Designing an antibody Fv against a Toprim domain protein

The target is a Toprim domain-containing protein from unclassified Theionarchaea, possibly just one domain of it.

Target sequence: MKENVLTLIESLKKEESAIILVEGQRDVVALRKLGINHDIKKISGKRVFDDLSFLKGKNVIILTDFDRNGRALFKRIRNELEVMGFSPNVYYWQQLKNATKGQIKGIEELSQFSE

Starting Fv: VH: EVKLVESGGGLVKLGGSLKLSCAASGFTFSEYGMSWVRQTPEKRLELVAAIRRSGSNTYYPDTVKGLFTISRDNAKNTLYLQMSRLKSEDTALYYCTRGPPNGYVGIASKYWGQGTSVTVSS VL: DIVLTQSTSSLSASLGDRVTITCRASQDLFKKLSWYQQRPDGTVKLLIYYASRLQSGVPSRFSGSGSGTDYSLTITNLEQEDIATYFCQQYYNPYHPTFGGGTKLEIK

Here is the predicted structure of the unmutated complex.
């Protein structure tokens, strides 16, 4: 588990023009502790955002929690972005969810793998 | 109009080397990831290299890793593929492709060149 | 590697027909699946992306569907210019996209 998670984090750090969408401030803190320096935006309310201009030309990566509520939010945000013509990158959320195998419920818990 | 023109293909001996070029026009080349995709004589399509818009990150399948090198010159709007230690399995039509505007590599590609043919002879 | 299987390697149909070409993936692609047309002269054109979105400039007689592991391309009112080989491609893994084996369409 730890080795697979850290491999995915190193790959994420190497992304170009990435912007990461998360649920809350604790997720931002956790990702920064892991050494991720990309732009991070918090998902506000039930809609993705009122103004999506900041996503244009970006590798949009959705990182919601892996529990029931987080999976539902992931699907809604993905679908809303795709309706608006974006093509969000679903790879990291799926791979992190698989690598943690239900033992990690949220993005903020990933900071336990930092040094 | 977006245009991708490959060149540099030809007949090469087993174990030889060849460098392919792709001249790009009609768009801001430095804003897009680029890829090389080959079609084998059996008509299978395979990604053989991808490069992000800055040139800093490259991707290769295991079949060509350590043998092929993708590079780009953003000032000249040109993509390259350096091929080394060529094998008969590398005989193919090589296409240059442009990724979508967000800088991804290896996703749905609207623009393809005409291809340049590489034949590796024994 | 994610394997894409196009179970039909070639098919023959008449002008005006409806045909469906299938693509099965070895894992869920989350609709990150595109369809390409390769004409006999080697020209490659993107038809469909995200399983069902029609690329601009592509005739509406082309449509795509599917989710999970099962996807299809449907062509209605077949025309002579539709003689081509059709490939599916997954881009769920943007670092190692893979292609189906292709389906050659002939008009009889």
């Amino acid at each position: 588990m730890k080795e697979n998670v850290l491999t995915l984090i190193e790959s994420l750090k190497k992304e170009e023009s990435a912007i990461i969408l998360v649920e809350g401030q604790r997720d931002v803190v956790a990702l920064r502790k892991l050494g991720i320096n990309h732009d991070i935006k918090k998902i506000s309310g039930k809609r993705v955002f009122d103004d999506l201009s900041f996503l244009k030309g970006k590798n949009v990566i959705i990182l919601t929690d892996f529990d029931r509520n987080g999976r539902a939010l992931f699907k809604r945000i993905r679908n809303e972005l795709e309706v608006m013509g974006f093509s969000p990158n679903v790879y990291y959320w799926q791979q992190l969810k698989n690598a943690t195998k239900g033992q990690i419920k949220g993005i903020e818990e990933l900071s336990q793998f930092s040094e | 109009e977006v245009k991708l023109v490959e060149s540099g293909g030809g007949l090469v001996k087993l174990g030889g080397s060849l460098k392919l070029s792709c001249a790009a026009s009609g768009f801001t080349f430095s804003e897009y990831g680029m890829s090389w995709v080959r079609q084998t004589p059996e008509k299978r399509l395979e990604l053989v290299a991808a490069i992000r818009r800055s040139g800093s990150n490259t991707y290769y399948p295991d079949t060509v890793k350590g043998l092929f090198t993708i590079s780009r010159d953003n000032a000249k709007n040109t993509l390259y593929l350096q091929m080394s230690r060529l094998k008969s399995e590398d005989t193919a039509l090589y296409y240059c492709t442009r990724g979508p505007p967000n800088g991804y590599v290896g996703i749905a590609s609207k623009y393809w060149g005409q291809g340049t043919s590489v034949t590796v002879s024994s | 590697d994610i394997v894409l299987t196009q179970s039909t390697s070639s098919l023959s149909a008449s002008l005006g027909d409806r045909v469906t070409i299938t693509c099965r993936a070895s894992q869920d692609l989350f609709k990150k699946l595109s369809w390409y047309q390769q004409r006999p002269d080697g020209t490659v054109k993107l038809l469909i992306y995200y399983a069902s979105r029609l690329q601009s400039g592509v005739p509406s007689r082309f449509s795509g569907s599917g989710s999970g592991t099962d996807y299809s391309l449907t062509i209605t009112n077949l025309e002579q210019e539709d003689i081509a080989t059709y490939f599916c491609q997954q881009y769920y893994n943007p670092y190692h996209p893979t292609f189906g084996g292709g389906t050659k369409l002939e008009i009889k």

The site spans the target's loops around Glu15, Lys58 and Ser87 and helical residues including Glu82, Val90, Tyr91 and Gln94. Numbering runs sequentially along each chain, rather than by an antibody scheme. All structures and outcomes here are model predictions, so experiments might show different effects. Each variant is compared with the parent sequence, the best design so far.

1. Light-chain F30P and Y95F replace a phenylalanine resting on target Val90 and Gln94 and a tyrosine hydrogen-bonded to target Glu15 and Tyr92. With this pair, predicted binding weakens sharply. The model cannot place the Fv reliably. Losing the ring at 30 or the hydroxyl at 95 could be responsible.

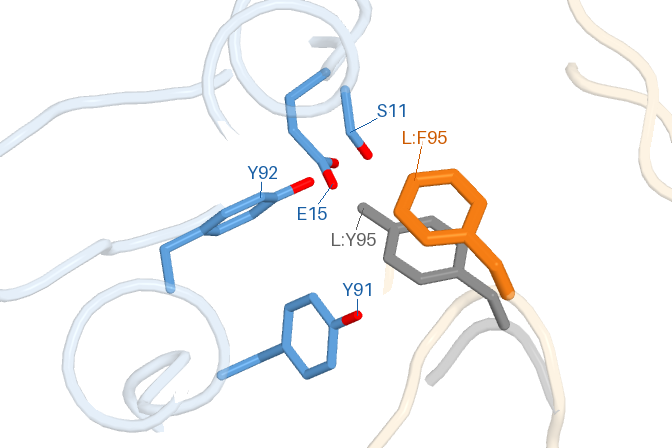
Light-chain Y95F near target Glu15 and Tyr92, with the old side chain gray, the new orange and target residues blue. These views use one predicted model apiece and draw its polar contacts as dashes; some don't hold up in repeat predictions, and the text doesn't count them.

2. Heavy-chain P101A and A108E alter CDR-H3, where the proline grazes target Gly57 and the alanine has no stable contact. In the model, the changes seem to help, and both enter the parent sequence. Neither new residue holds a target contact, though heavy-chain Arg53 gains a salt bridge to target Glu16. The effect may be indirect, through loop shape.

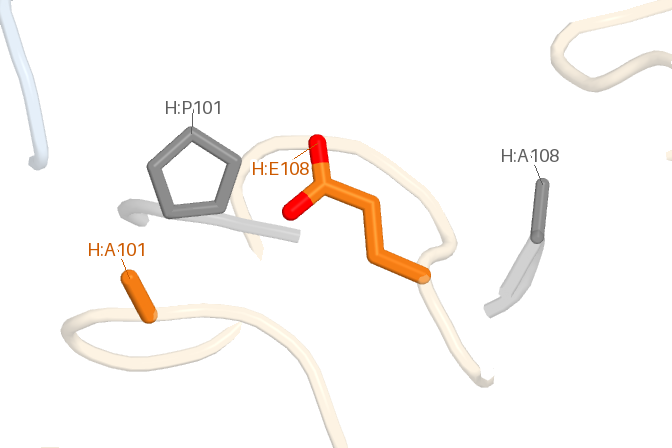
Heavy-chain P101A and A108E, with no target residue close enough to draw.

3. Heavy-chain V105T adds a hydroxyl at a position without lasting target contact. Placed in the parent sequence, it leaves predicted binding where it was and is not kept. Threonine, similar in shape to valine, also finds no partner.

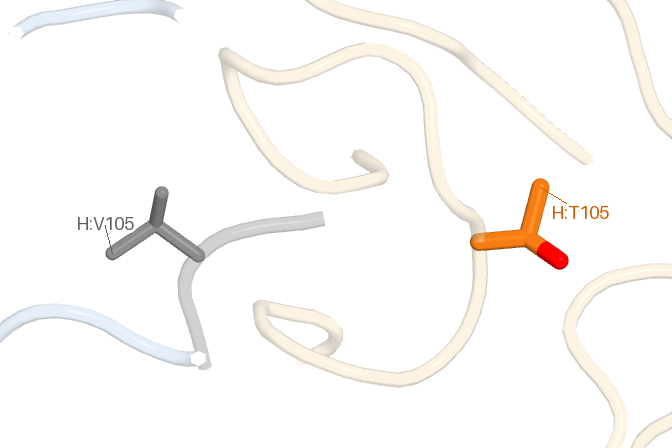
Heavy-chain V105T, with the old binder overlaid on the new pose and no target residue within drawing range.

4. Light-chain Y95W replaces the tyrosine that hydrogen-bonds to target Glu15 and Tyr92 and lies against target Tyr91. With Y95W, predicted binding improves greatly, and the change joins the parent sequence. Tryptophan still bonds to target Tyr92 and now packs against target Lys14. Its broad ring probably covers the lysine's nonpolar stem while retaining a hydrogen-bond donor.

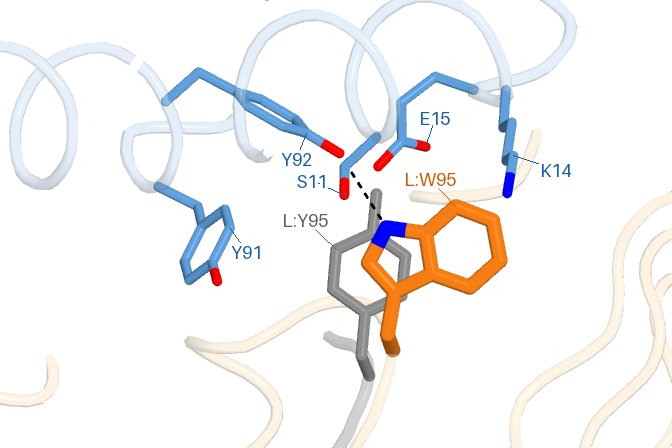
Light-chain Y95W among target Lys14, Glu15 and Tyr92.

5. Heavy-chain Y104R replaces a ring skimming target Asn59 and Asn89, while light-chain W95Y removes the tryptophan contacting target Lys14 and Tyr92. The changes seem to hurt predicted binding badly. Arginine meets target Asn59, and tyrosine bonds to target Ser11, Glu15 and Tyr92 but misses Lys14. Undoing the tryptophan could explain the loss by itself, so arginine's effect is unclear.

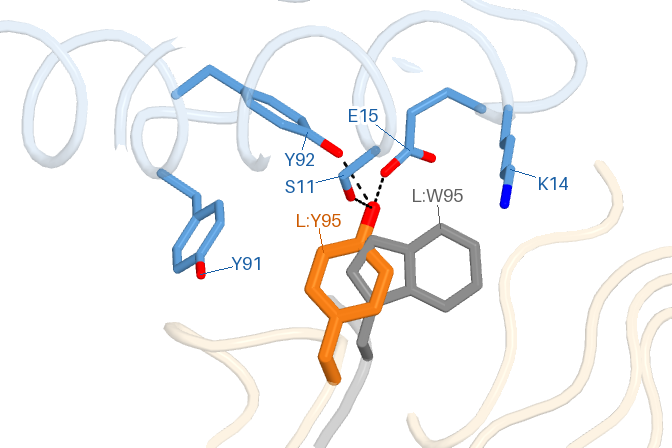
Light-chain W95Y beside target Ser11, Lys14, Glu15 and Tyr92.

6. Heavy-chain N57T shortens a residue that packs against target Lys14 and hydrogen-bonds to its backbone. In the parent sequence, it leaves modelled binding essentially unchanged and is not adopted. Threonine preserves the packing without the bond, suggesting that the bond is dispensable.

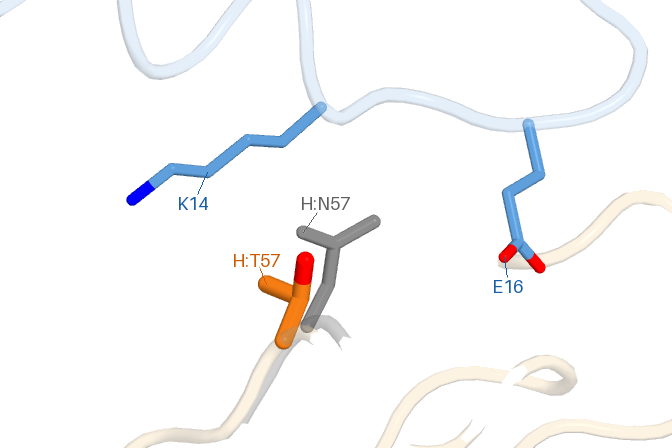
Heavy-chain N57T near target Lys14 and Glu16.

7. Heavy-chain N102E replaces an asparagine lying along target Gly57 to Asn59 and bonding to the Lys58 backbone. Light-chain K31R replaces a lysine just reaching target Glu82. With both, predicted binding holds steady, and the parent stays. Glutamate retains only target Gly57, and arginine brushes target Arg78. Both positions may be tolerant, unless the effects cancel.

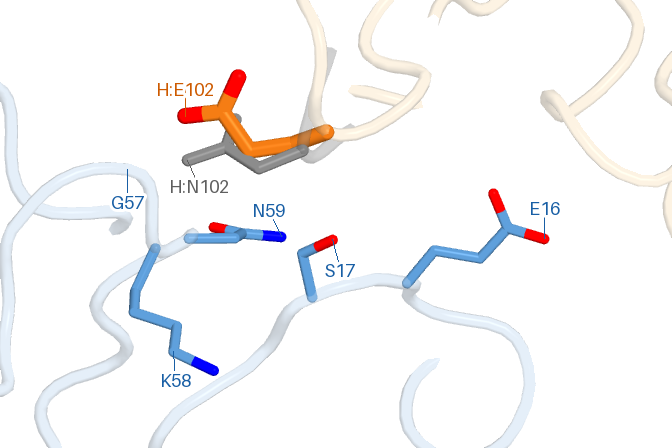
Heavy-chain N102E beside target Gly57, Lys58 and Asn59.

8. Light-chain Y50V removes a ring from target Glu82 and Ser87, and light-chain W95F replaces the tryptophan at target Lys14 and Tyr92. The pair seems to hurt considerably in the model. Both smaller residues make only glancing contact, and phenylalanine cannot bond to target Tyr92. Reduced coverage is a likely cause, though the blame cannot be divided.

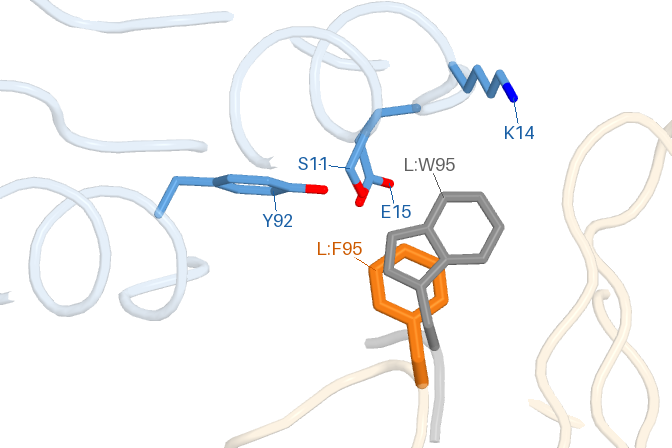
Light-chain W95F near target Ser11, Lys14, Glu15 and Tyr92.

9. Heavy-chain S54E replaces a serine hydrogen-bonded to target Glu16. Light-chain Y92W replaces a tyrosine that covers target Val90, Tyr91 and Gln94 and bonds to Gln95. Together they shift predicted binding very unfavorably. The new glutamate sits near target Glu16, where repulsion is plausible. Tryptophan still packs but loses target Val90 and the Gln95 bond, which may also matter.

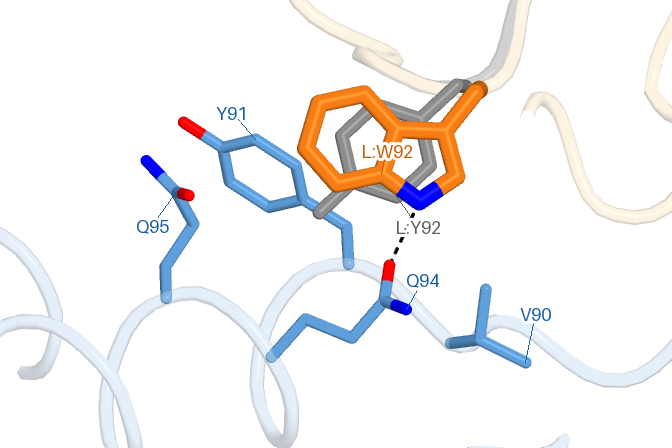
Light-chain Y92W beside target Val90, Tyr91, Gln94 and Gln95.

10. Light-chain K32Y replaces a lysine bonded to the backbone of target Ser87 and Pro88. With K32Y, computed binding stays level, and the change is set aside. Tyrosine keeps the target Pro88 bond and leans on target Val90. A backbone carbonyl accepts neutral donors too, so positive charge appears unnecessary.

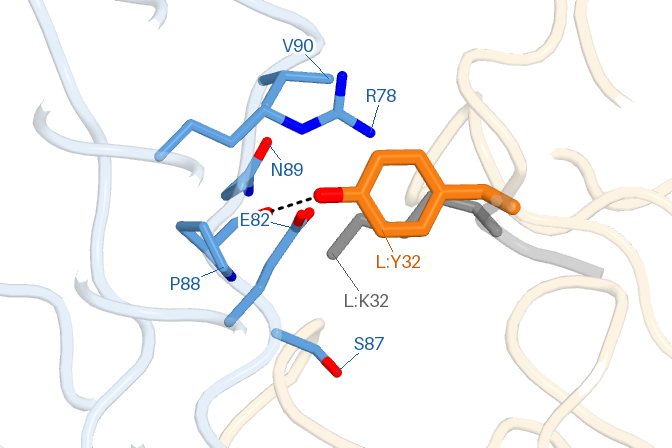
Light-chain K32Y near target Ser87, Pro88 and Val90.

11. Light-chain Y50R replaces the ring lying on target Glu82 and Ser87. The change seems to do nothing to predicted binding and is not kept. Arginine only skims target Glu82 and Gly85 to Ser87, forming no salt bridge. The ring looks replaceable, which hints that position 95 drives the loss in variant 8.

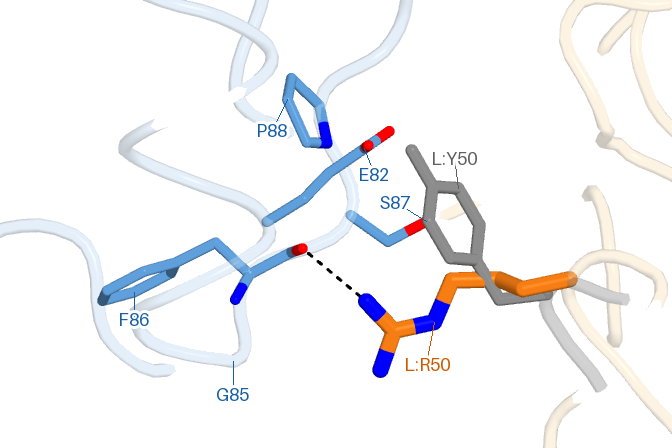
Light-chain Y50R along target Glu82, Gly85, Phe86 and Ser87.

12. Heavy-chain R52K replaces an arginine that forms a salt bridge with target Glu15 and touches Glu16. Light-chain P94V replaces a proline against target Tyr91. In the parent sequence, the pair shifts modelled binding steeply downward. Those contacts all survive, so they do not explain the result. Proline's rigidity or arginine's broader charged group may matter.

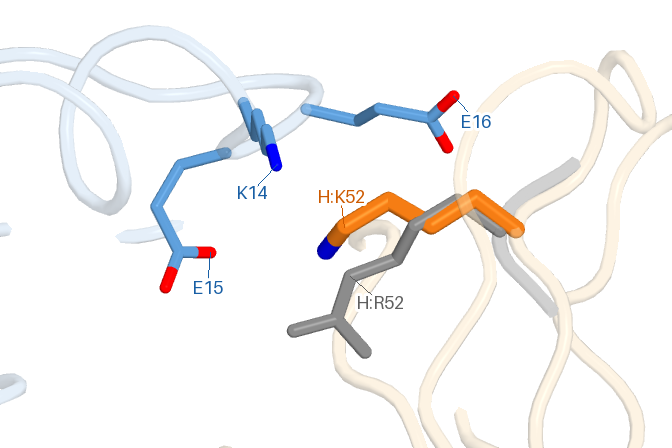
Heavy-chain R52K beside target Lys14, Glu15 and Glu16.

13. Heavy-chain Y104I and light-chain F30M replace rings that respectively graze target Asn59 and Asn89 and rest on target Val90 and Gln94. With these changes, predicted binding weakens. Isoleucine packs against target Asn59, while methionine keeps the old partners and adds target Phe74. The contacts offer no clear reason, though flat rings may fit better.

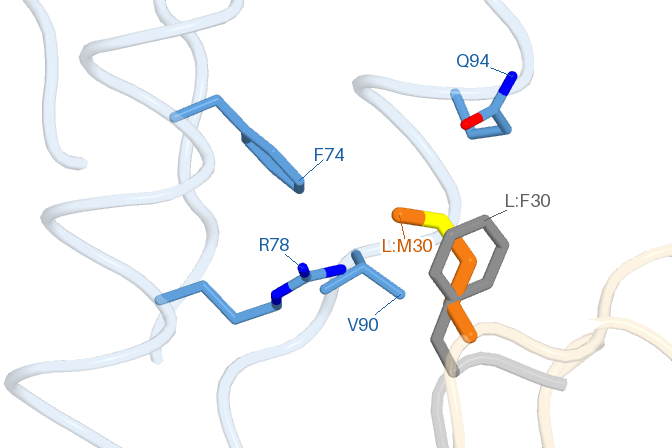
Light-chain F30M among target Phe74, Val90 and Gln94.

14. Light-chain K32H replaces the lysine bonded to the target's Ser87 and Pro88 backbone, and light-chain Y92L replaces the tyrosine spanning target Val90, Tyr91, Gln94 and Gln95. The changes seem to make little difference in the model, and neither is kept. Histidine retains the target Pro88 bond, while leucine touches only target Tyr91. The tyrosine's wider contacts may be dispensable, or histidine may compensate.

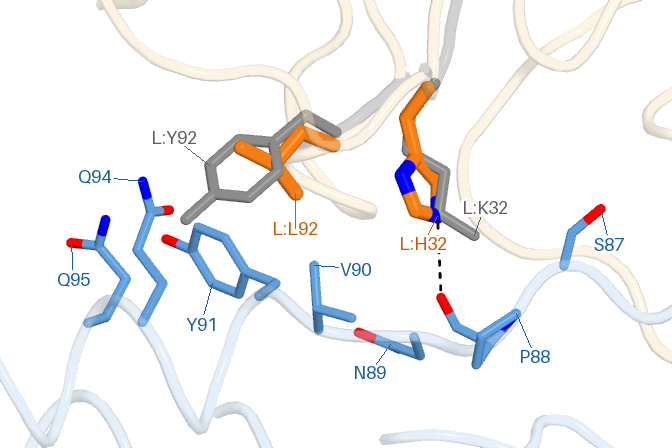
Light-chain Y92L and K32H near target Pro88, Val90 and Tyr91.

15. Heavy-chain N57A trims the residue holding target Lys14, and light-chain Y92V shortens the tyrosine over target Val90, Tyr91, Gln94 and Gln95. Placed in the parent sequence, they shift predicted binding far for the worse. The Fv moves, leaving alanine against target Glu16 and valine against target Val90 and Tyr91. Since threonine and leucine appear tolerated at these positions, one or both replacements may be too small.

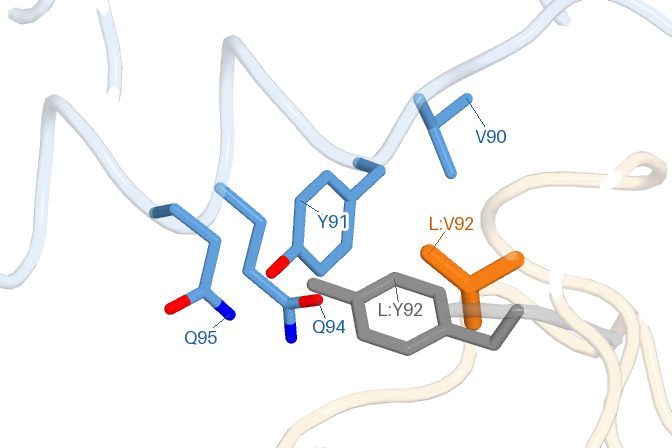
Light-chain Y92V near target Val90, Tyr91, Gln94 and Gln95.

16. Heavy-chain V105D puts an acid at a position without stable contact, and light-chain K32H again replaces the lysine at target Ser87 and Pro88. With both, predicted binding improves, and they are carried forward. Aspartate hydrogen-bonds to target Ser87, which threonine does not, and histidine keeps the target Pro88 bond. The new bond plausibly helps, but neither change is tested alone.

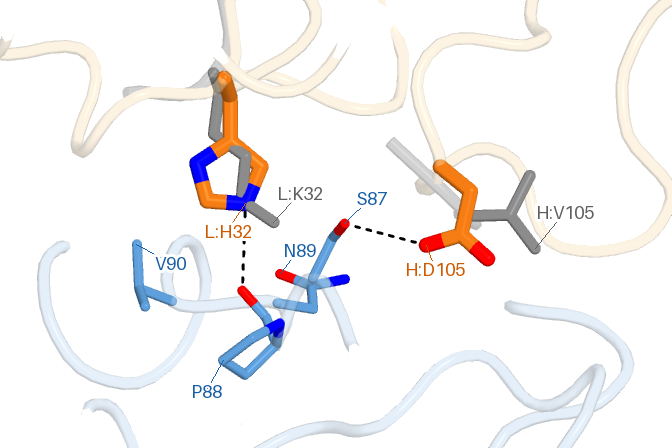
Light-chain K32H and heavy-chain V105D beside target Ser87 and Pro88.

Variant 16 is the best design, with a confidently modelled interface and predicted binding far better than at the start. It carries heavy-chain P101A, V105D and A108E and light-chain K32H and Y95W.

Final Fv: VH: EVKLVESGGGLVKLGGSLKLSCAASGFTFSEYGMSWVRQTPEKRLELVAAIRRSGSNTYYPDTVKGLFTISRDNAKNTLYLQMSRLKSEDTALYYCTRGPANGYDGIESKYWGQGTSVTVSS VL: DIVLTQSTSSLSASLGDRVTITCRASQDLFKHLSWYQQRPDGTVKLLIYYASRLQSGVPSRFSGSGSGTDYSLTITNLEQEDIATYFCQQYYNPWHPTFGGGTKLEIK

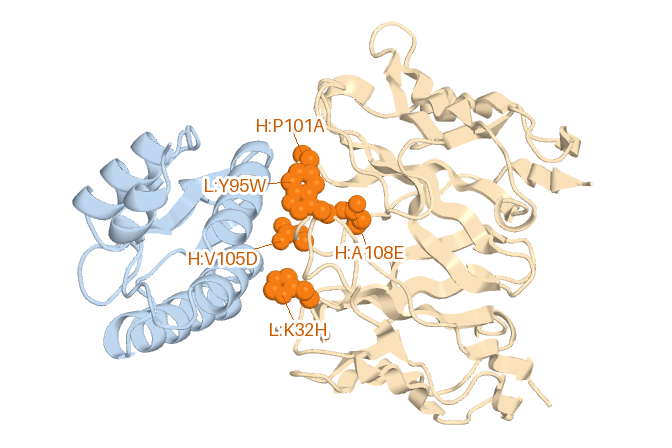
The final complex, with the target pale blue, the binder pale orange and changed side chains as orange spheres.

The predictions most clearly favor tryptophan at light-chain 95, covering target Lys14 and bonding to target Tyr92. Around target Ser87 and Pro88, they favor hydrogen-bond partners: a donor at light-chain 32, which need not be charged, and probably aspartate at heavy-chain 105. The target's Val90, Tyr91 and Gln94 patch is well served by light-chain Phe30, Pro94 and Tyr92, with leucine a possible substitute for the last. Near target Glu15 and Glu16, the best designs retain heavy-chain Arg52 and Arg53.

The predictions argue against smaller rings at light-chain 95. On the less certain evidence of paired changes, they also disfavor an acid facing target Glu16, very small residues at heavy-chain 57 or light-chain 92, and replacing light-chain Phe30, light-chain Pro94, heavy-chain Arg52 or heavy-chain Tyr104.